Researcher: A glutamate stands out at this site, an acidic residue between two arginines near the target's N-terminus. It belongs to a type II toxin-antitoxin system RelE/ParE family toxin from Bacteroidota, possibly one domain of it.

The target sequence is: MKREIRLSKRAMQKLDSLLVYLEEEWSTKVKYEFVQKLDKSLKQIQKLPDSFPESEKIRGLRKCVVTKQTTVFYRYSEATIDVVTIFDNRKNPKSLKKETKE

The starting nanobody is: QVQLQESGGGLVQPGGSLRLSCAASGRTGRVFGMGWFRQAPGKGREFVASIITIIGITDYTDSVKGRFTISRDNAKNTMYLQMNNLKPEDTATYYCARNDRGGSLRLASNYDHWGQGTQVTVSS

The two are predicted to dock like this:
Amino acid sequence: MKREIRLSKRAMQKLDSLLVYLEEEWSTKVKYEFVQKLDKSLKQIQKLPDSFPESEKIRGLRKCVVTKQTTVFYRYSEATIDVVTIFDNRKNPKSLKKETKE
Amino acid sequence: QVQLQESGGGLVQPGGSLRLSCAASGRTGRVFGMGWFRQAPGKGREFVASIITIIGITDYTDSVKGRFTISRDNAKNTMYLQMNNLKPEDTATYYCARNDRGGSLRLASNYDHWGQGTQVTVSS
């Protein structure tokens, strides 16, 4: 049985910000490569959700390192993979400044 | 208000293909996901496919996996369902829907806006 991948509102917001950042500060190619790596990681979580370590930072969650810079924090049930939040160490004040200029 | 309009339904022979379109119009907000549902006579509305809009992650019911492809053209604000190798059991009214709040995209009750439906009939 294939678990449904769900994104929390917070995870959606963080992903949106990250994708904008990657495209603006790096390139459209870097954004697409990240999305492909994220897709592969989420599929691995669906297949073997208990194969990734529990998070030391956030109790009750497991973590999956997608890239050197990006980690997905999730929990799962029999039916779902719930992506609760995402951490990325590349985001900087320049990206936030661009968001506020609009 | 958001309005959704399906198109592309019709009569097709088994093994054939159709492409459904779902055009969105009206005031837009943040879209978390979009989906296709179908309803055959005498049955409830069932999940067919969904897409998480910002990252393009797709999900499919098992009976259409490998035959149907959901996609979205952000510039046109349009979602598509490419339906290949159609079978008689695919005969149904197909509805597109939009989820603005998150949660499961497999549950029709989680969708905030619905189209009117387009008929797909697979018959020899």

What surrounds that glutamate?

Modeller: Numbering each chain sequentially, with no antibody scheme, it is the target's E4. It lies on a strand running to L7, beside a helical surface that includes M12, L15, D16, V35 and L38. Structures and binding outcomes here are all computed, not measured. Each candidate mutates the nanobody and is compared with the current lead, initially the starting design.

Researcher: T53 in CDR2 has no steady contact with the target. What does T53→V do?

Modeller: Predicted affinity is about the same, so the current lead stays. Valine makes no steady contact either, although binder F32 trades target K9 for L7. Replacing a hydroxyl with a methyl probably matters little off the interface.

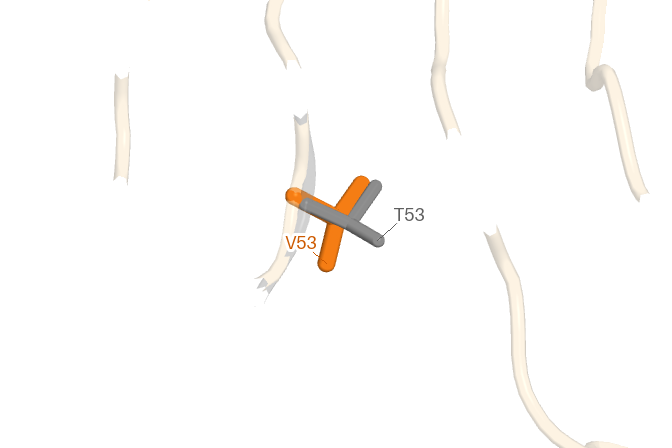
T53→V, with no target residue near enough to draw; close-ups show the old side chain gray, the new one orange and target residues blue. Here and below, any dashes link polar atoms that lie close in one sampled model; the description keeps to bonds found in a majority of the models.

Researcher: I55, also in CDR2, rests against target L15. How does I55→L fare?

Modeller: It underperforms badly in silico, and no reliable binding pose emerges. Leucine is equally hydrophobic but branches farther from the backbone, so shape may be what counts here.

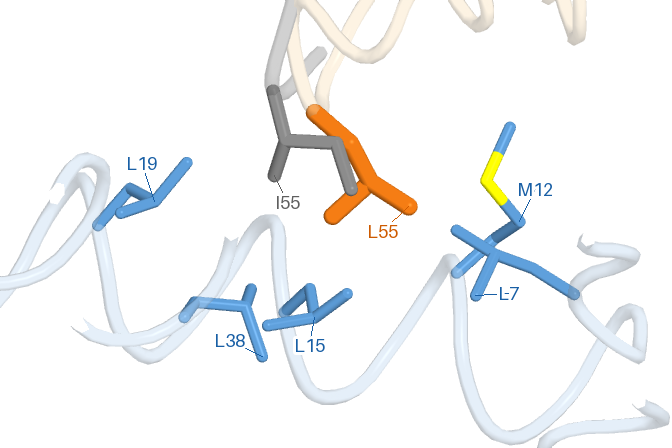
I55→L with target L7, M12, L15, L19 and L38.

Researcher: G103 in CDR3 only grazes target R6. What about G103→F?

Modeller: Predicted affinity is far lower, and the nanobody has no dependable placement. The loop may need glycine's backbone freedom, or there may be no room for a ring.

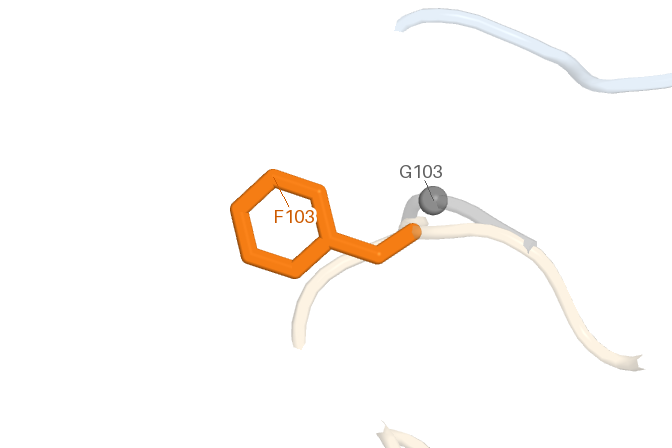
G103→F, with no target residue close enough to appear.

Researcher: Back at I55, which leans on target L15, what happens with I55→T?

Modeller: This candidate underperforms in silico. Threonine just brushes target L7, L15, V35 and L38. It keeps isoleucine's branching near the backbone, which may explain why it suffers less than leucine, but it seems too small and polar for that hydrophobic patch.

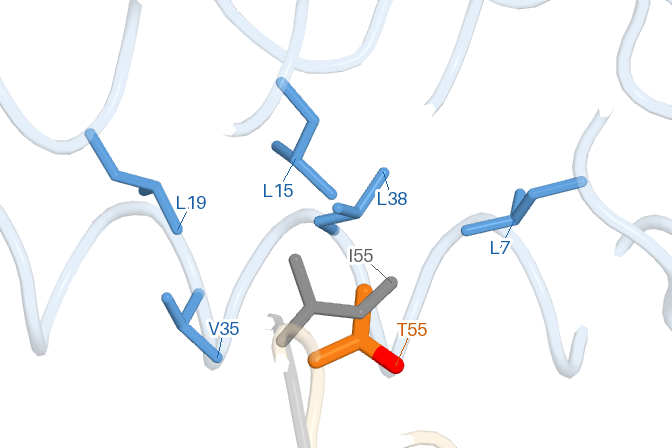
I55→T amid target L7, L15, L19, V35 and L38.

Researcher: V31 in CDR1 makes no lasting contact with the target. And V31→P?

Modeller: Predicted affinity is higher, and this becomes the current lead. Proline has no steady contact of its own, but binder I54 now reaches target L19 and binder D62 meets target M1. Proline restricts the backbone, so it may hold CDR1 in a shape that helps the nanobody settle.

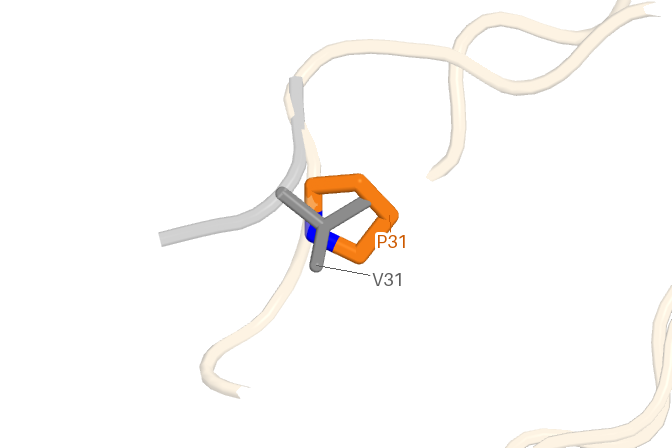
V31→P, with no target residue within drawing range.

Researcher: F32 in CDR1 lies against target K9 and M12, while L105 in CDR3 makes a backbone hydrogen bond to target E4. What comes of F32→H with L105→I?

Modeller: Together they underperform severely in silico, leaving no credible pose. Histidine offers the methionine a smaller, more polar ring, and isoleucine could disturb the backbone facing E4. Either or both might be responsible.

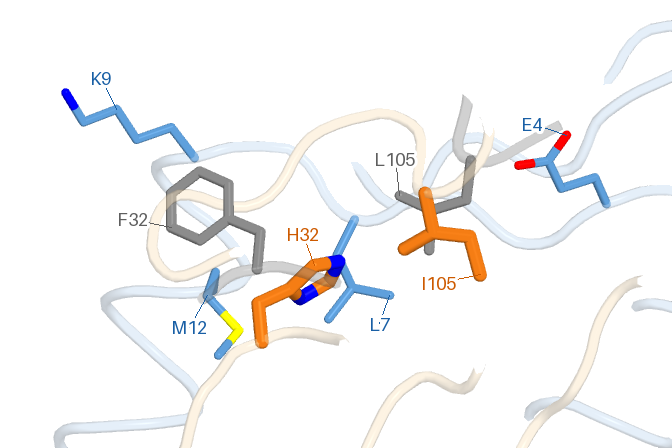
F32→H and L105→I with target E4, L7, K9 and M12.

Researcher: D59 in CDR2 sits near the like charge of target E4. R106 in CDR3 contacts target M1 and E4 and hydrogen-bonds to the backbone of K2. How do D59→Q and R106→H do together?

Modeller: Predicted affinity is much lower, and the complex cannot be placed with confidence. Removing a repulsion sounds helpful, but histidine lacks arginine's reach and dependable positive charge, which plausibly suit the area around E4. The two effects cannot be separated.

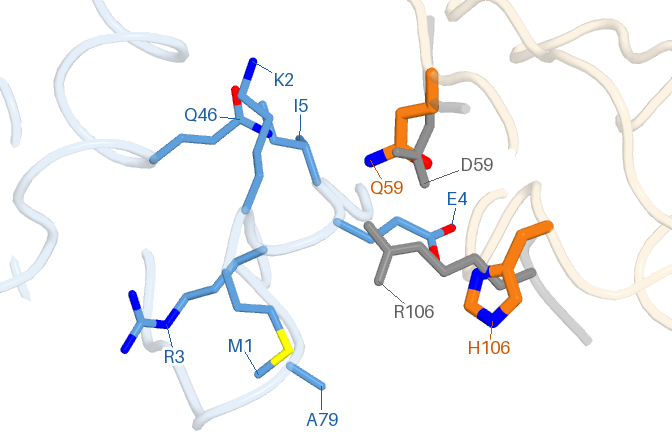
D59→Q and R106→H beside target M1, K2, R3, E4 and I5.

Researcher: I54 in CDR2 nestles against target M12, L15, D16 and L19, and L105 has its backbone bond to E4. What about I54→F with L105→P?

Modeller: The pair underperforms by a wide margin in silico. The nanobody takes a different pose, with F54 on target V35, L38, D39 and L42, and P105 on target Y32. Proline has no backbone NH to donate, and phenylalanine may be too bulky for isoleucine's place, so either could drive the move.

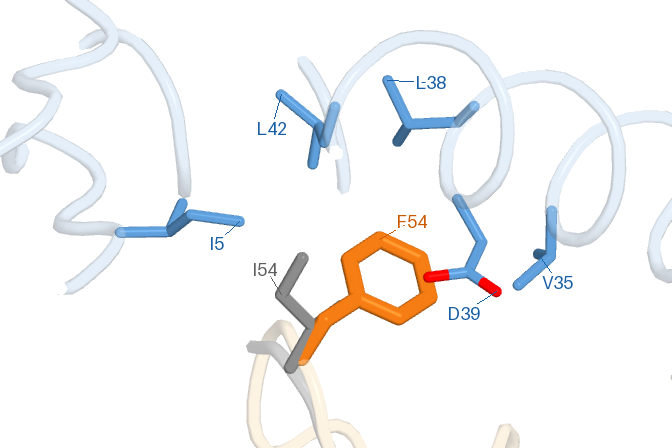
I54→F with target I5, V35, L38, D39 and L42.

Researcher: In the current lead, I52 of CDR2 touches target I5. What does I52→K give?

Modeller: Far lower predicted affinity, with no trustworthy pose. Lysine brings a charge to a hydrophobic contact near target R6, and burying it there is probably costly.

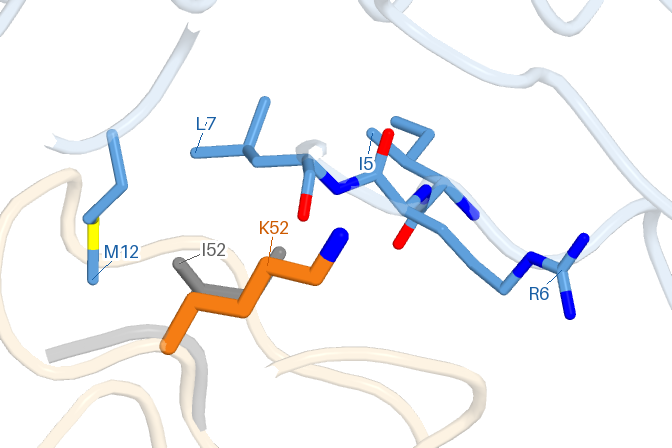
I52→K near target I5, R6, L7 and M12.

Researcher: Take those two isoleucines together, I52 on target I5 and I54 on M12, L15, D16 and L19. How do I52→L and I54→N fare?

Modeller: In silico, the candidate underperforms heavily. The pose changes, putting L52 against target V35 while N54 hydrogen-bonds to target D39. Asparagine is a poor match for the largely hydrophobic surface I54 covers, though leucine's different shape could share the blame.

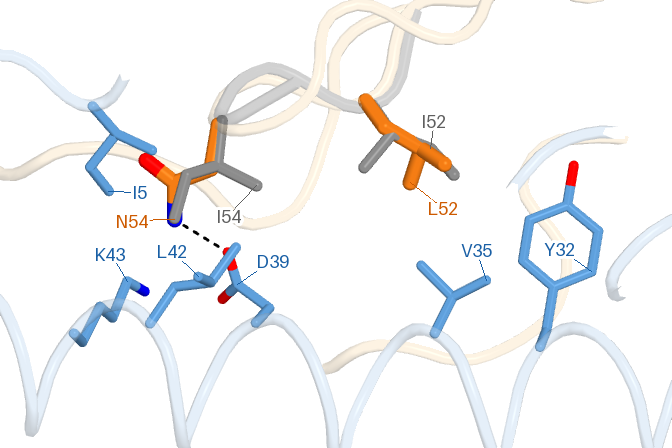
I52→L and I54→N with target I5, Y32, V35, D39, L42 and K43.

Researcher: R30 in CDR1 forms a salt bridge with target D16, and S104 in CDR3 hydrogen-bonds to target E4. What follows from R30→K plus S104→R?

Modeller: Predicted affinity is sharply lower, and no convincing complex forms. Lysine keeps the charge but loses arginine's forked hydrogen-bonding group. Arginine at 104 complements E4 in charge, yet may be much too long for serine's spot. Neither mutation can be singled out.

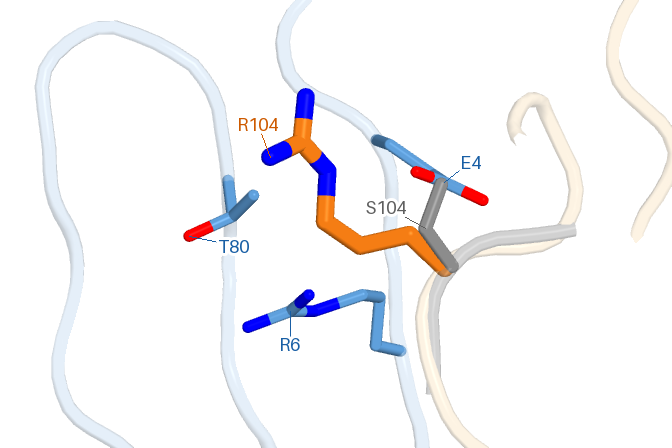
S104→R near target E4, R6 and T80.

Researcher: I57 in CDR2 contacts target I5, D39 and L42, whereas S109 in CDR3 has no regular partner. What about I57→L with S109→E?

Modeller: This candidate outperforms the current lead in silico and replaces it, so both mutations join P31. L57 keeps only the contact with target I5, and E109 has no steady contact. The contacts do not explain the gain, and neither mutation can claim it alone.

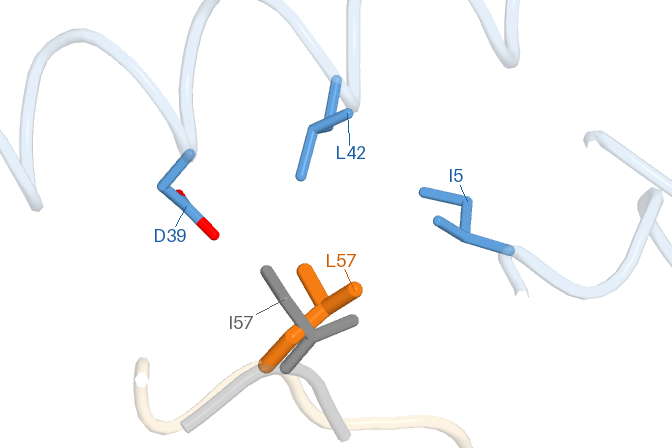
I57→L with target I5, D39 and L42.

Researcher: S104 still hydrogen-bonds to target E4. What does S104→T do by itself?

Modeller: Predicted affinity ends up much lower. The nanobody shifts to another pose, where T104 lies against target Y32. Threonine retains the hydroxyl, so the likely trouble is its extra methyl, which may crowd the site or alter the loop's shape.

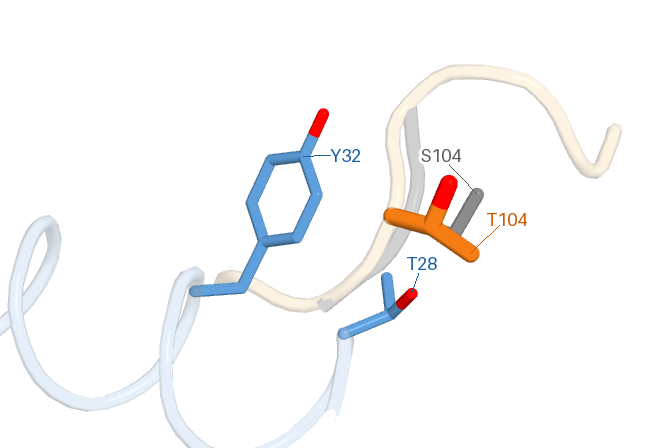
S104→T with target T28 and Y32.

Researcher: Binder F32 now rests on target L7 and M12. How does F32→Y compare?

Modeller: Its predicted affinity is higher, making it the current lead. Tyrosine keeps both contacts and adds a hydrogen bond to the backbone of target L7. The ring presumably continues to cover the hydrophobic side chains while the hydroxyl satisfies a polar group on the strand.

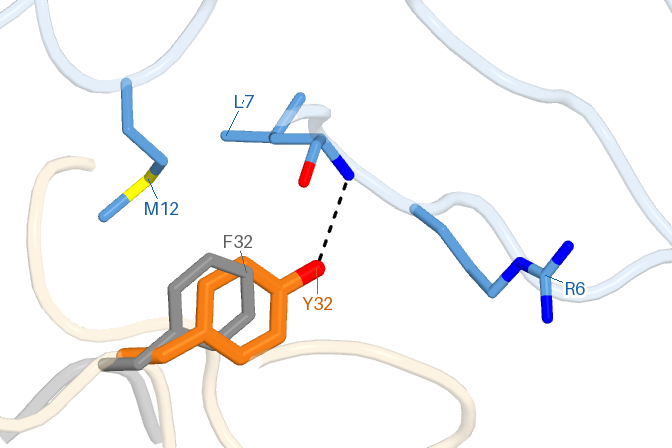
F32→Y beside target R6, L7 and M12.

Researcher: D59 remains close to target E4, negative beside negative. What happens with D59→R?

Modeller: It underperforms drastically in silico, without a reliable pose. Arginine might attract E4, but target K2 and R3 are nearby too, as is the binder's own R106. Aspartate may suit these positive surroundings, or simply fit better. Either would be consistent with the earlier candidate carrying glutamine here.

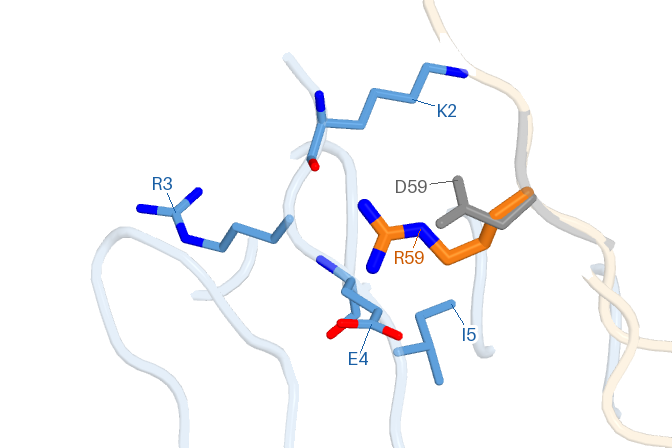
D59→R near target K2, R3, E4 and I5.

Researcher: In the current lead, I55 sits against target V35 and L38. And I55→N?

Modeller: Predicted affinity is far lower, and the pose becomes uncertain. Asparagine puts a polar amide among hydrophobic side chains and lacks the branching that threonine preserves. Taken with leucine and threonine, this suggests the position needs both isoleucine's shape and its hydrophobicity.

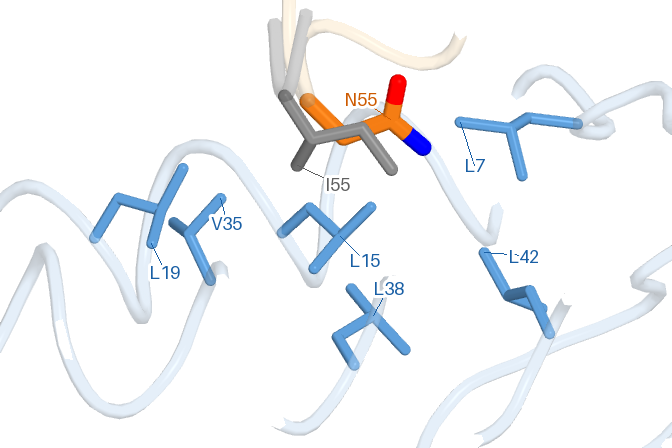
I55→N among target L7, L15, L19, V35, L38 and L42.

Researcher: What about S104→E, at the serine that hydrogen-bonds to target E4?

Modeller: That candidate underperforms greatly in silico. It adopts a different pose, with E104 against target Y32. Two glutamates would be expected to repel, but since neutral threonine also displaces the nanobody, size may be as much of a problem as charge.

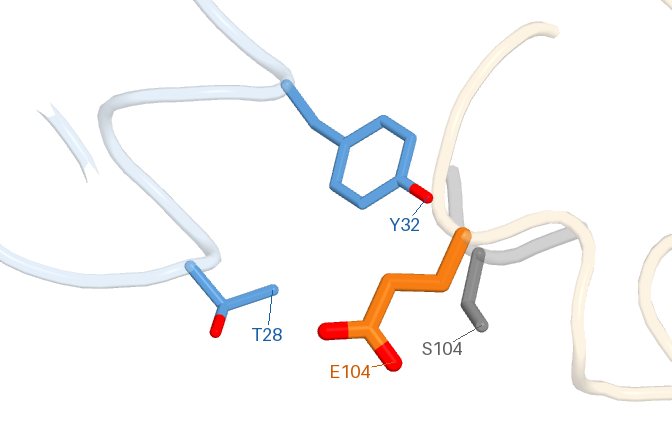
S104→E with target T28 and Y32.

Researcher: Binder Y32 contacts target L7 and M12 and hydrogen-bonds to the L7 backbone. What does Y32→N do?

Modeller: Predicted affinity is lower. N32 keeps the M12 contact but loses both interactions with L7, while binder D62 gains a hydrogen bond to the backbone of target M1. Asparagine is probably too short to span helix and strand, and the new bond apparently does not compensate.

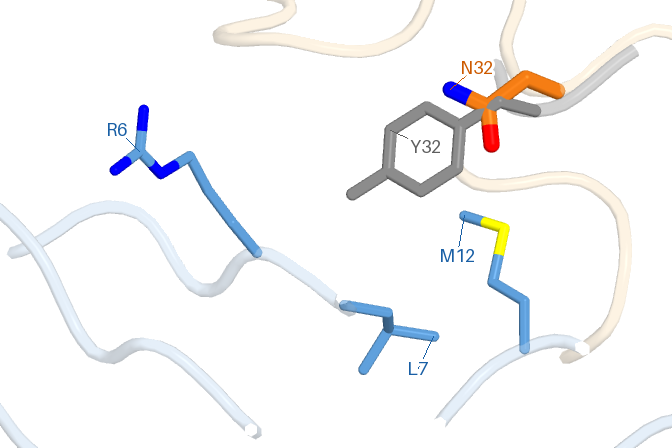
Y32→N beside target R6, L7 and M12.

Researcher: G103 now lightly touches target E4 and R6. How does G103→F fare in the current lead?

Modeller: Once again it underperforms badly in silico and yields no dependable pose. The intervening mutations do not rescue it, which points to a local limit on space or backbone shape.

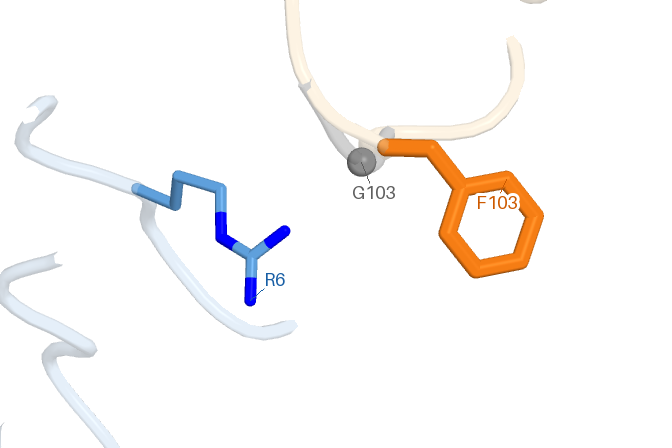
G103→F near target R6.

Researcher: Which design is best overall?

Modeller: The current lead, carrying V31→P, F32→Y, I57→L and S109→E. Its predicted affinity is far higher than the starting design's, and its interface is modelled with confidence.

Its sequence is: QVQLQESGGGLVQPGGSLRLSCAASGRTGRPYGMGWFRQAPGKGREFVASIITIIGLTDYTDSVKGRFTISRDNAKNTMYLQMNNLKPEDTATYYCARNDRGGSLRLAENYDHWGQGTQVTVSS

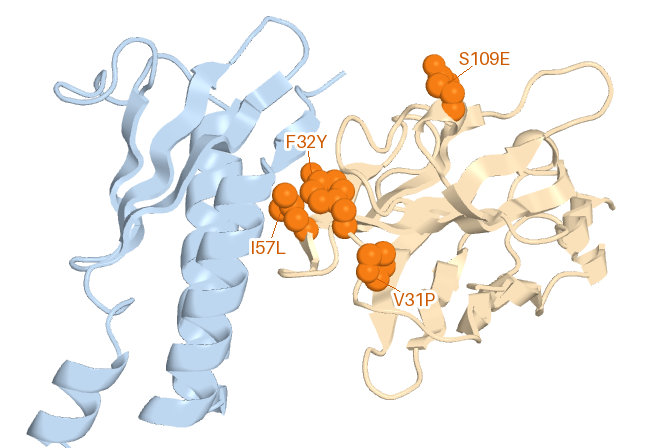
The final complex, with the target pale blue, the binder pale orange and side chains that differ from the start as orange spheres.

Researcher: So what does this target want from a binder?

Modeller: The predictions favor a close polar fit along the N-terminal strand and well-shaped hydrophobic side chains on the neighbouring surface. Target E4 takes hydrogen bonds from the small S104 side chain and the L105 backbone, while R106 lies over target M1 and E4 and bonds to the K2 backbone. Glycine is preferred to a bulky ring at binder position 103.

In CDR2, they favor aliphatic residues: I52 on target L7, I54 on M12, L15, D16 and L19, I55 on V35 and L38, and L57 on I5. In CDR1, they favor tyrosine at 32, which combines packing with a bond to the target's L7 backbone, and proline at 31, which may shape the loop. R30 keeps its salt bridge to target D16, though the individual importance of R30, I54, L105 and R106 is uncertain because they change only in paired mutations.

The predictions argue against enlarging binder residues 103 or 104, putting polar or charged groups into the CDR2 hydrophobic contacts, and reversing D59's charge merely because target E4 is close. Even a conservative swap can be costly in the models, as leucine at 55 and threonine at 104 show.